# Designing a minibinder against a DUF86 domain-containing protein

The target was a DUF86 domain-containing protein from Planctomycetota.

Target sequence: MRDPRKYLFDIADSCQFLIEFTSNRKLDDYKKSRAFRSAVERELQIIGEAMAQLDRVSPQTSEKISEYRNIIAFRNIIVHGYDKLNPETVWDIIVEKIEPLLKQTNTAMQEIGE

Starting minibinder: MTFEEIMEAARETIENPVNYASFKKAINELMAIIVFDDSFTGEEIDEMLEILFEMQDRLDEVYPDEQ

Co-folded model of the target and the binder:
């Protein structure tokens, strides 16, 4: 049986990376750098894949994350064509979604130990 | 917007493209709903994803020289 803590750890780890990686950077930095866009794409894919796996093995745990279905859906959008995405939309996701997701993920991980 | 209103707007955009800017705006609006609006079921999100991909493919078909 796969341990939901593994998937929660992967989500939290990638969220933490994105917060630190985007610190002191701007949308224009993201638009100008292929390496920046590739790193963000990779980390968002990791988050979405880990959320999908979490939902498969422990739906009760994934439900603790308020927008888990939307996170899984966004992974599917990335896989279909990250280069078709409006970079402003990706940047808004980073700025608005990643820190709340990290907090919820950490709370869910703590609650499994209970 | 209700799920039915969202799907009808997406179908209208696919069937009757007006111009690149309005089409792209419709795609971006649907994407924002899928990512940010948590009021839809998993099944509704899956349907919105499917039509989003149809919209993206249609945009490339109708406006191949745009980016």
């Amino acid at each position: 049986m796969r341990d939901p803590r593994k998937y929660l750890f992967d989500i939290a780890d990638s969220c933490q990376f994105l917060i630190e990686f985007t610190s002191n950077r701007k949308l224009d930095d993201y638009k100008k750098s292929r390496a920046f866009r590739s790193a963000v794409e990779r980390e968002l894919q990791i988050i979405g894949e880990a959320m999908a796996q979490l939902d498969r093995v422990s739906p009760q745990t994934s439900e603790k994350i308020s927008e888990y279905r939307n996170i899984i859906a966004f992974r599917n959008i990335i896989v279909h064509g990250y280069d078709k995405l409006n970079p402003e939309t990706v940047w808004d996701i980073i700025v608005e979604k990643i820190e709340p997701l990290l907090k919820q993920t950490n709370t869910a991980m703590q609650e499994i130990g209970e | 917007m209700t799920f039915e209103e969202i799907m009808e707007a997406a179908r209208e955009t696919i069937e009757n493209p007006v111009n690149y800017a309005s089409f792209k705006k419709a795609i971006n609006e649907l994407m924002a709903i899928i990512v940010f609006d948590d009021s839809f079921t998993g099944e509704e999100i899956d349907e919105m994803l499917e039509i989003l991909f149809e919209m993206q493919d249609r945009l490339d078909e109708v406006y191949p020289d745009e980016q």

Every structure and binding effect described here was predicted by computation, not measured.

## Design 1: N28Q, F36W, D57Y and Q67Y

Carrying N28Q, F36W, D57Y and Q67Y, the binder was predicted to bind far more weakly than the starting design, the current lead at this stage. No reliable complex emerged. Binder F36 had rested against target D92, I93 and K97, and binder D57 had formed a salt bridge with target K84. A bulkier ring or the lost charge could have mattered, but the substitutions were not separated.

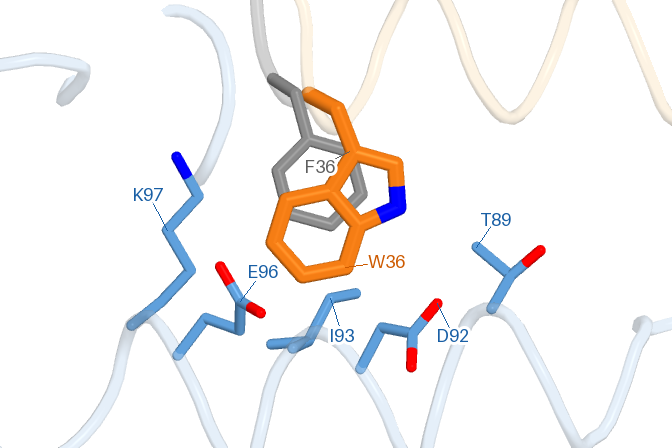
F36W near target T89, D92, I93, E96 and K97, with the old side chain in gray, the new one in orange and target residues in blue. Dashes in these pictures mark polar contacts in a single prediction; the text follows the consensus of the predictions, so the two can differ.

## Design 2: L52Q

Following L52Q, the modelled complex was much less stable than that of the current lead. L52, in the binder's third helix, had lain against target I77, whereas the variant could not be placed with confidence. A polar amide was probably a poor partner for that hydrocarbon side chain.

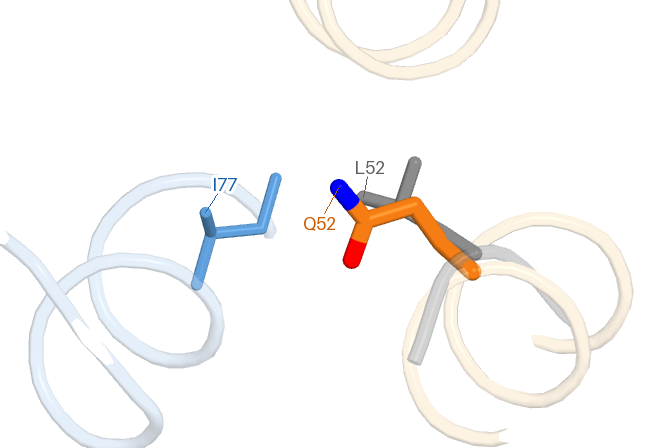
L52Q beside target I77.

## Design 3: E12D

The E12D variant kept about the same predicted affinity as the current lead and was not retained. Neither acid made a lasting target contact from this site in the binder's first helix, which likely explained why shortening the side chain mattered little.

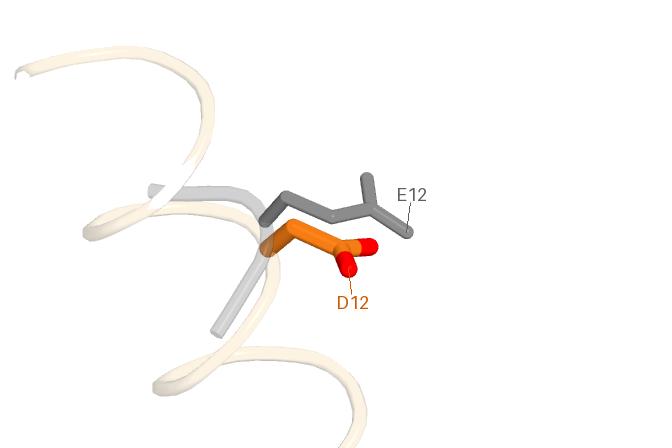
E12D, with no target residue near enough to be drawn.

## Design 4: F36Q

For F36Q, the prediction was essentially no change in affinity, and the current lead stayed. Glutamine, at the end of the binder's second helix, only grazed target D92, I93, K97 and nearby residues, while binder I34 gained contact with target I77. The phenylalanine ring thus appeared dispensable despite its packing.

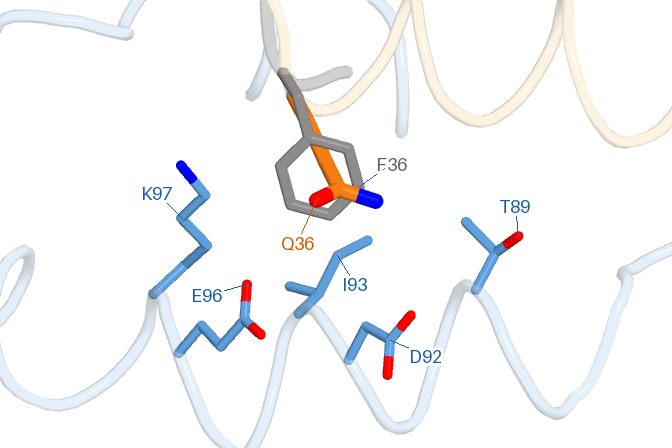
F36Q among target T89, D92, I93, E96 and K97.

## Design 5: I34V, F40M, I45L and L49M

With I34V, F40M, I45L and L49M, computed affinity fell far below that of the current lead, and no dependable binding mode remained. Binder I34 had made a backbone hydrogen bond to target N70, binder I45 had met target R69, and binder L49 had covered target A73 and I77. All the replacements were hydrophobic, so shape may have been the problem, though the position responsible was unknown.

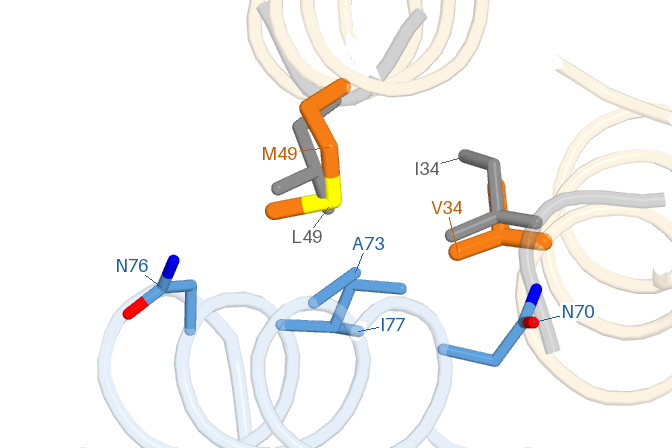
L49M and I34V near target N70, A73, N76 and I77.

## Design 6: V35F

The verdict on V35F was much poorer predicted binding than the current lead. V35, in the binder's second helix, had nestled against target F74 and I93, but phenylalanine gave no credible complex. The site probably lacked room for a ring, however suitable its hydrophobic character.

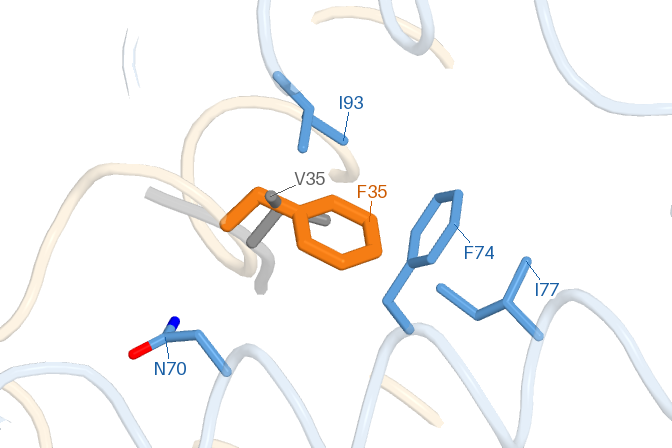
V35F facing target N70, F74, I77 and I93.

## Design 7: F53D

Carrying F53D, the binder was expected to be far weaker than the current lead, and its position on the target became uncertain. F53, in the binder's third helix, had spanned target N76, I77 and H80. Aspartate likely sacrificed that broad contact and brought a charge, costly to strip of water, up to I77.

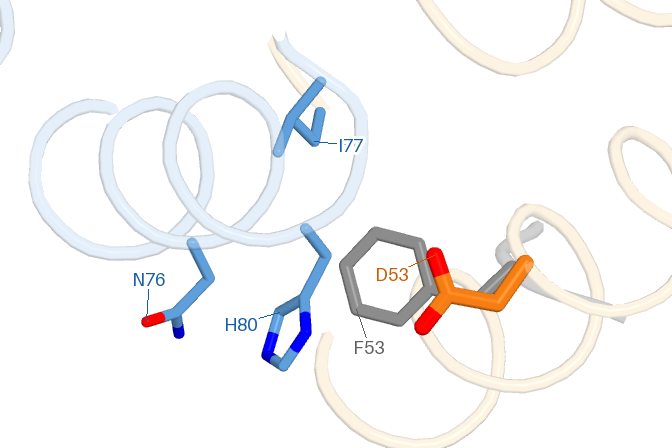
F53D beside target N76, I77 and H80.

## Design 8: I45M

Following I45M, the predicted complex was more stable, and this design became the current lead. In the binder's third helix, isoleucine had touched target R69, whereas methionine reached target A73. Binder I34 also gained contact with target I77, and binder L49 with target N76. The flexible, unbranched side chain may have let the helices settle together more closely.

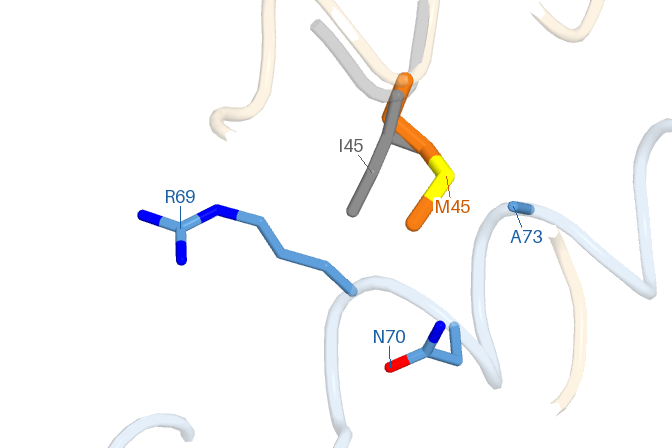
I45M near target R69, N70 and A73.

## Design 9: L49G, F53L, Q56Y and D57S

The variant with L49G, F53L, Q56Y and D57S lost much of the current lead's predicted affinity and had no well-defined placement. Binder L49 and F53 had together covered target A73, N76, I77 and H80, while binder Q56 had leaned on target K84. Glycine removes a side chain and tends to destabilize helices, making it a plausible but unproven cause.

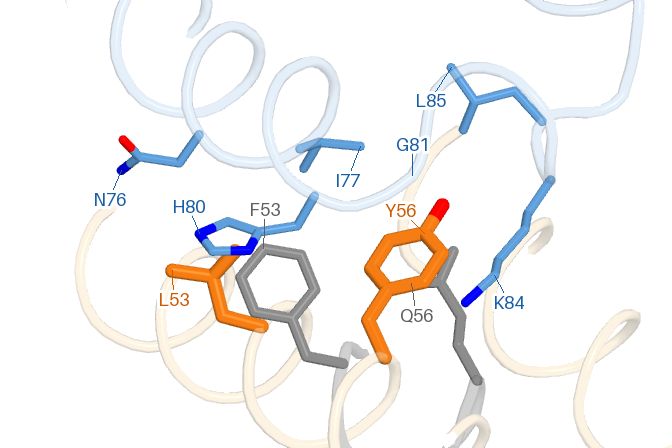
F53L and Q56Y near target N76, I77, H80, G81, K84 and L85.

## Design 10: V35A

For V35A, the prediction was a large gain in affinity, making this design the current lead. Alanine preserved valine's contacts with target F74 and I93, and binder M31 newly reached target F74 and N86. Together with V35F, this suggested a tight site where a smaller residue allowed a closer approach. Alanine's preference for helices may also have helped.

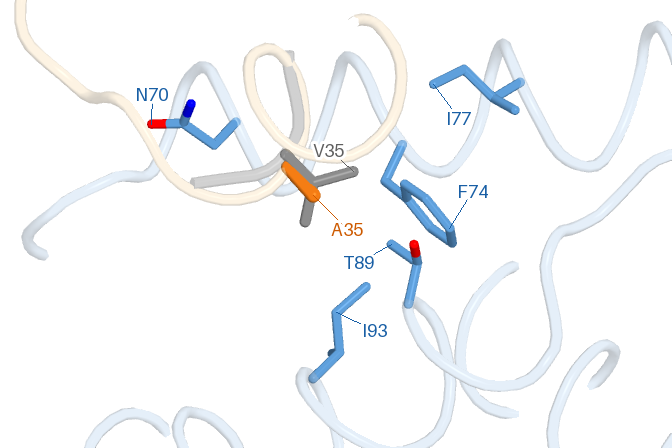
V35A facing target N70, F74, I77, T89 and I93.

## Design 11: S22T, M31Q, M48H and Q56F

With S22T, M31Q, M48H and Q56F, computed affinity rose, and all four passed into the current lead. Binder Q31 kept methionine's contacts with target I77 and L85, gave up F74, and hydrogen-bonded to the backbone of target K84 and N86. Loops often leave backbone groups free for such an amide.

Binder F56 traded glutamine's hydrogen bond to target H80 for packing across target H80, G81 and K84. Elsewhere, binder I34 reached target A73 and binder L59 reached target K84, although binder D60 came near the like-charged target D83. Binder positions 22 and 48 made no persistent contact before or after. No single substitution could be credited with the gain.

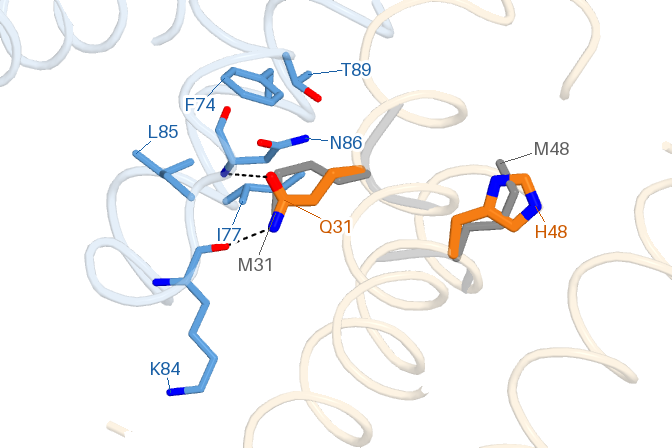
M31Q and M48H, shown with target F74, I77, K84, L85, N86 and T89.

## Design 12: A32S, I34P, F40E and Q67I

The verdict on A32S, I34P, F40E and Q67I was far poorer predicted binding than the current lead, with no convincing complex. Binder A32, F40 and Q67 had only skimmed the target, but binder I34 had contacted target A73 and I77 and hydrogen-bonded through its backbone to target N70. Proline might have distorted that stretch of helix, although it was not tested alone.

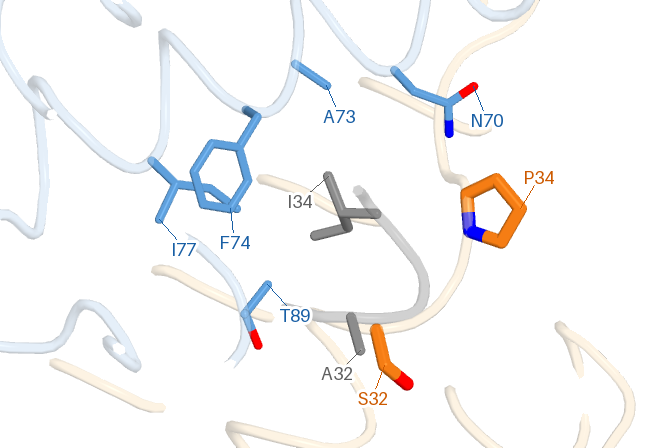
I34P and A32S, overlaid on the earlier design's pose, near target N70, A73, F74, I77 and T89.

## Design 13: Q31F

Carrying Q31F, the binder was predicted to be much weaker than the current lead. Phenylalanine kept contact with target I77 and L85 and added T89, V90 and I93, but could not make glutamine's hydrogen bonds to the target loop. Binder K24 and N28 gained contacts with that loop, yet binder I34 and D37 lost their backbone hydrogen bonds to target N70, and I34 left target A73. The ring apparently shifted the binder, at a cost that extra hydrophobic contact did not repay.

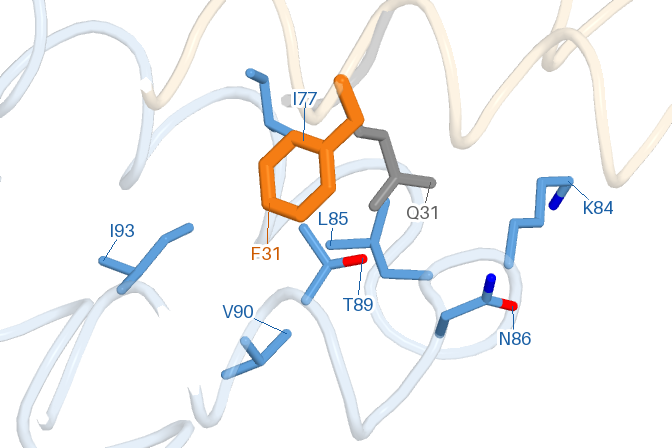
Q31F among target I77, K84, L85, N86, T89, V90 and I93.

## Design 14: D38P

Following D38P, the modelled complex was about as stable as before, so the current lead stayed. D38, in a binder loop, had lain against the similarly negative target E67, while proline merely brushed target E67 and N70. Any relief from repulsion may have been small, or offset by the reduced contact.

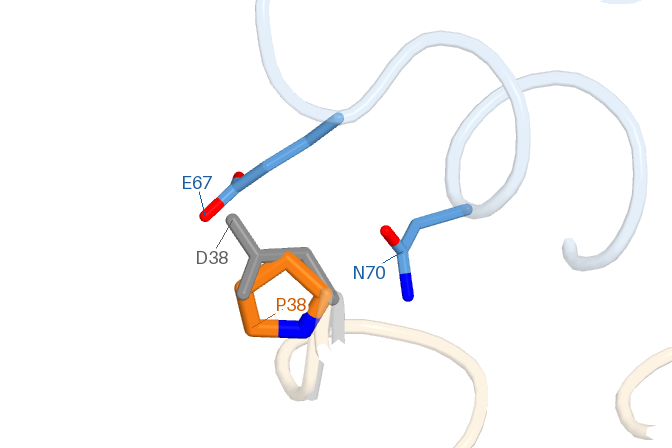
D38P near target E67 and N70.

## Design 15: A35R

The A35R variant lost a great deal of predicted affinity relative to the current lead and could not be positioned reliably. Alanine had fitted against target F74 and I93. Arginine was probably both too long and too polar for this hydrophobic site, consistent with the preference for a small side chain seen earlier.

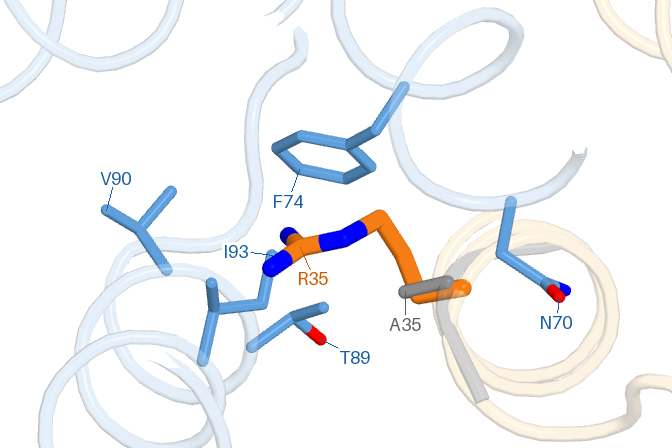
A35R, overlaid on the earlier design's pose, near target N70, F74, T89, V90 and I93.

## Design 16: Q31K, L49Q, F56M and Q67E

For Q31K, L49Q, F56M and Q67E, the prediction was a large loss of affinity against the current lead, with no trustworthy arrangement of the two chains. Lysine could not fully mimic the amide of binder Q31, and it introduced a positive charge near target K84. L49Q put a polar group where leucine had met target A73, N76 and I77, and F56M removed the ring from target H80, G81 and K84. Any of these could have contributed.

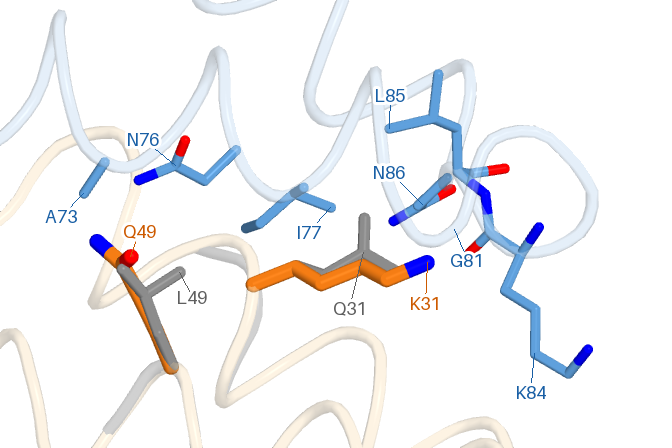
Q31K and L49Q, overlaid on the earlier design's pose, near target A73, N76, I77, G81, K84, L85 and N86.

## Design 17: N28H

With N28H, computed affinity stayed roughly level with the current lead, and the substitution was not kept. Histidine, in the binder's second helix, rested against target N86 as asparagine had. Binder Q31 lost contact with target L85, apparently at little cost.

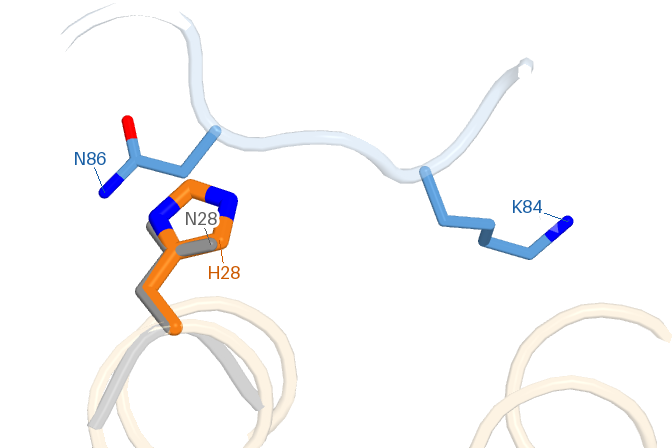
N28H beside target K84 and N86.

## Design 18: I33T, A35N, F36L and L52D

The verdict on I33T, A35N, F36L and L52D was much poorer predicted binding than the current lead, and the binding mode was unresolved. Binder I33 had scarcely met the target, and binder position 36 had already tolerated glutamine. The likelier causes were A35N, which enlarged the residue facing target F74 and I93, and L52D, which put a charge beside target I77. Neither was isolated here.

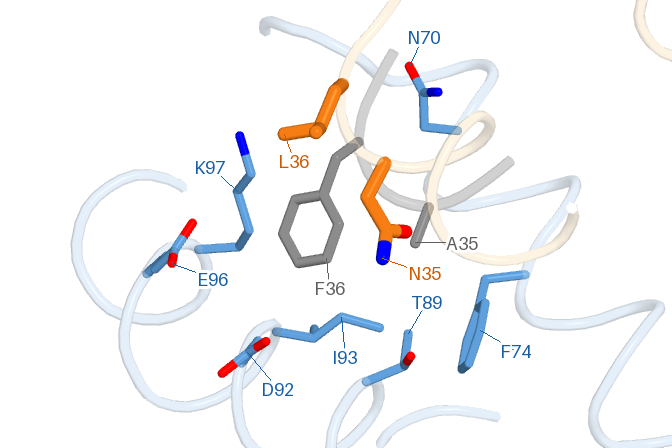
A35N and F36L, overlaid on the earlier design's pose, near target N70, F74, T89, D92, I93, E96 and K97.

## Design 19: N28F

Carrying N28F, the binder was expected to bind about as well as the current lead, which was retained. Phenylalanine maintained the contact with target N86, and binder D60 was no longer close to target D83. Since asparagine, histidine and phenylalanine performed similarly, binder position 28 seemed to impose few demands.

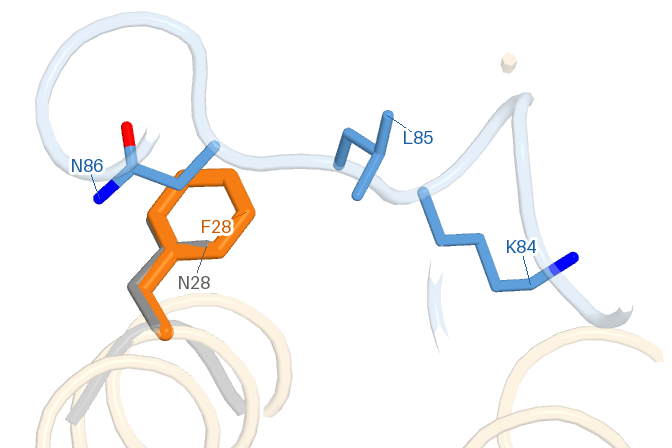
N28F beside target K84, L85 and N86.

## The final design and what the target favored

Design 11 was the best overall, with a confidently modelled interface and far stronger predicted binding than the start. It carried S22T, M31Q, V35A, I45M, M48H and Q56F.

Final sequence: MTFEEIMEAARETIENPVNYATFKKAINELQAIIAFDDSFTGEEMDEHLEILFEMFDRLDEVYPDEQ

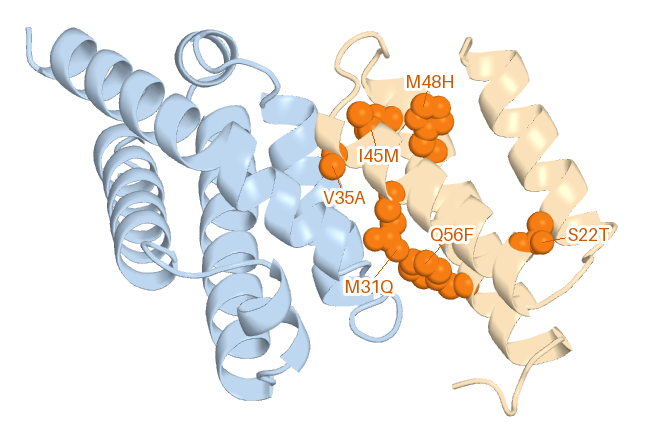
The whole final complex, with the target in pale blue, the binder in pale orange and side chains that differ from the start as orange spheres.

The predictions favored hydrophobic cover over target A73 and I77, supplied by binder I34, M45, L49, L52 and F53. Methionine outperformed isoleucine at binder position 45. Against target F74 and I93, they favored a very small residue at binder position 35, where alanine gave the only large gain.

Around this core, the best model held target N70 through backbone hydrogen bonds from binder I34 and D37. At the target's K84 to N86 loop, binder position 31 favored hydrogen-bonding glutamine over phenylalanine. Binder F56 covered target H80, G81 and K84, and binder D60 formed a salt bridge with K84, although their individual value was not established. Binder positions 12, 28, 36 and 38 tolerated the single substitutions tried.

The predictions argued against bulk or charge at binder position 35, polar or charged replacements at 52 and 53, and added hydrophobic contact that came at the expense of the hydrogen bonds to target N70.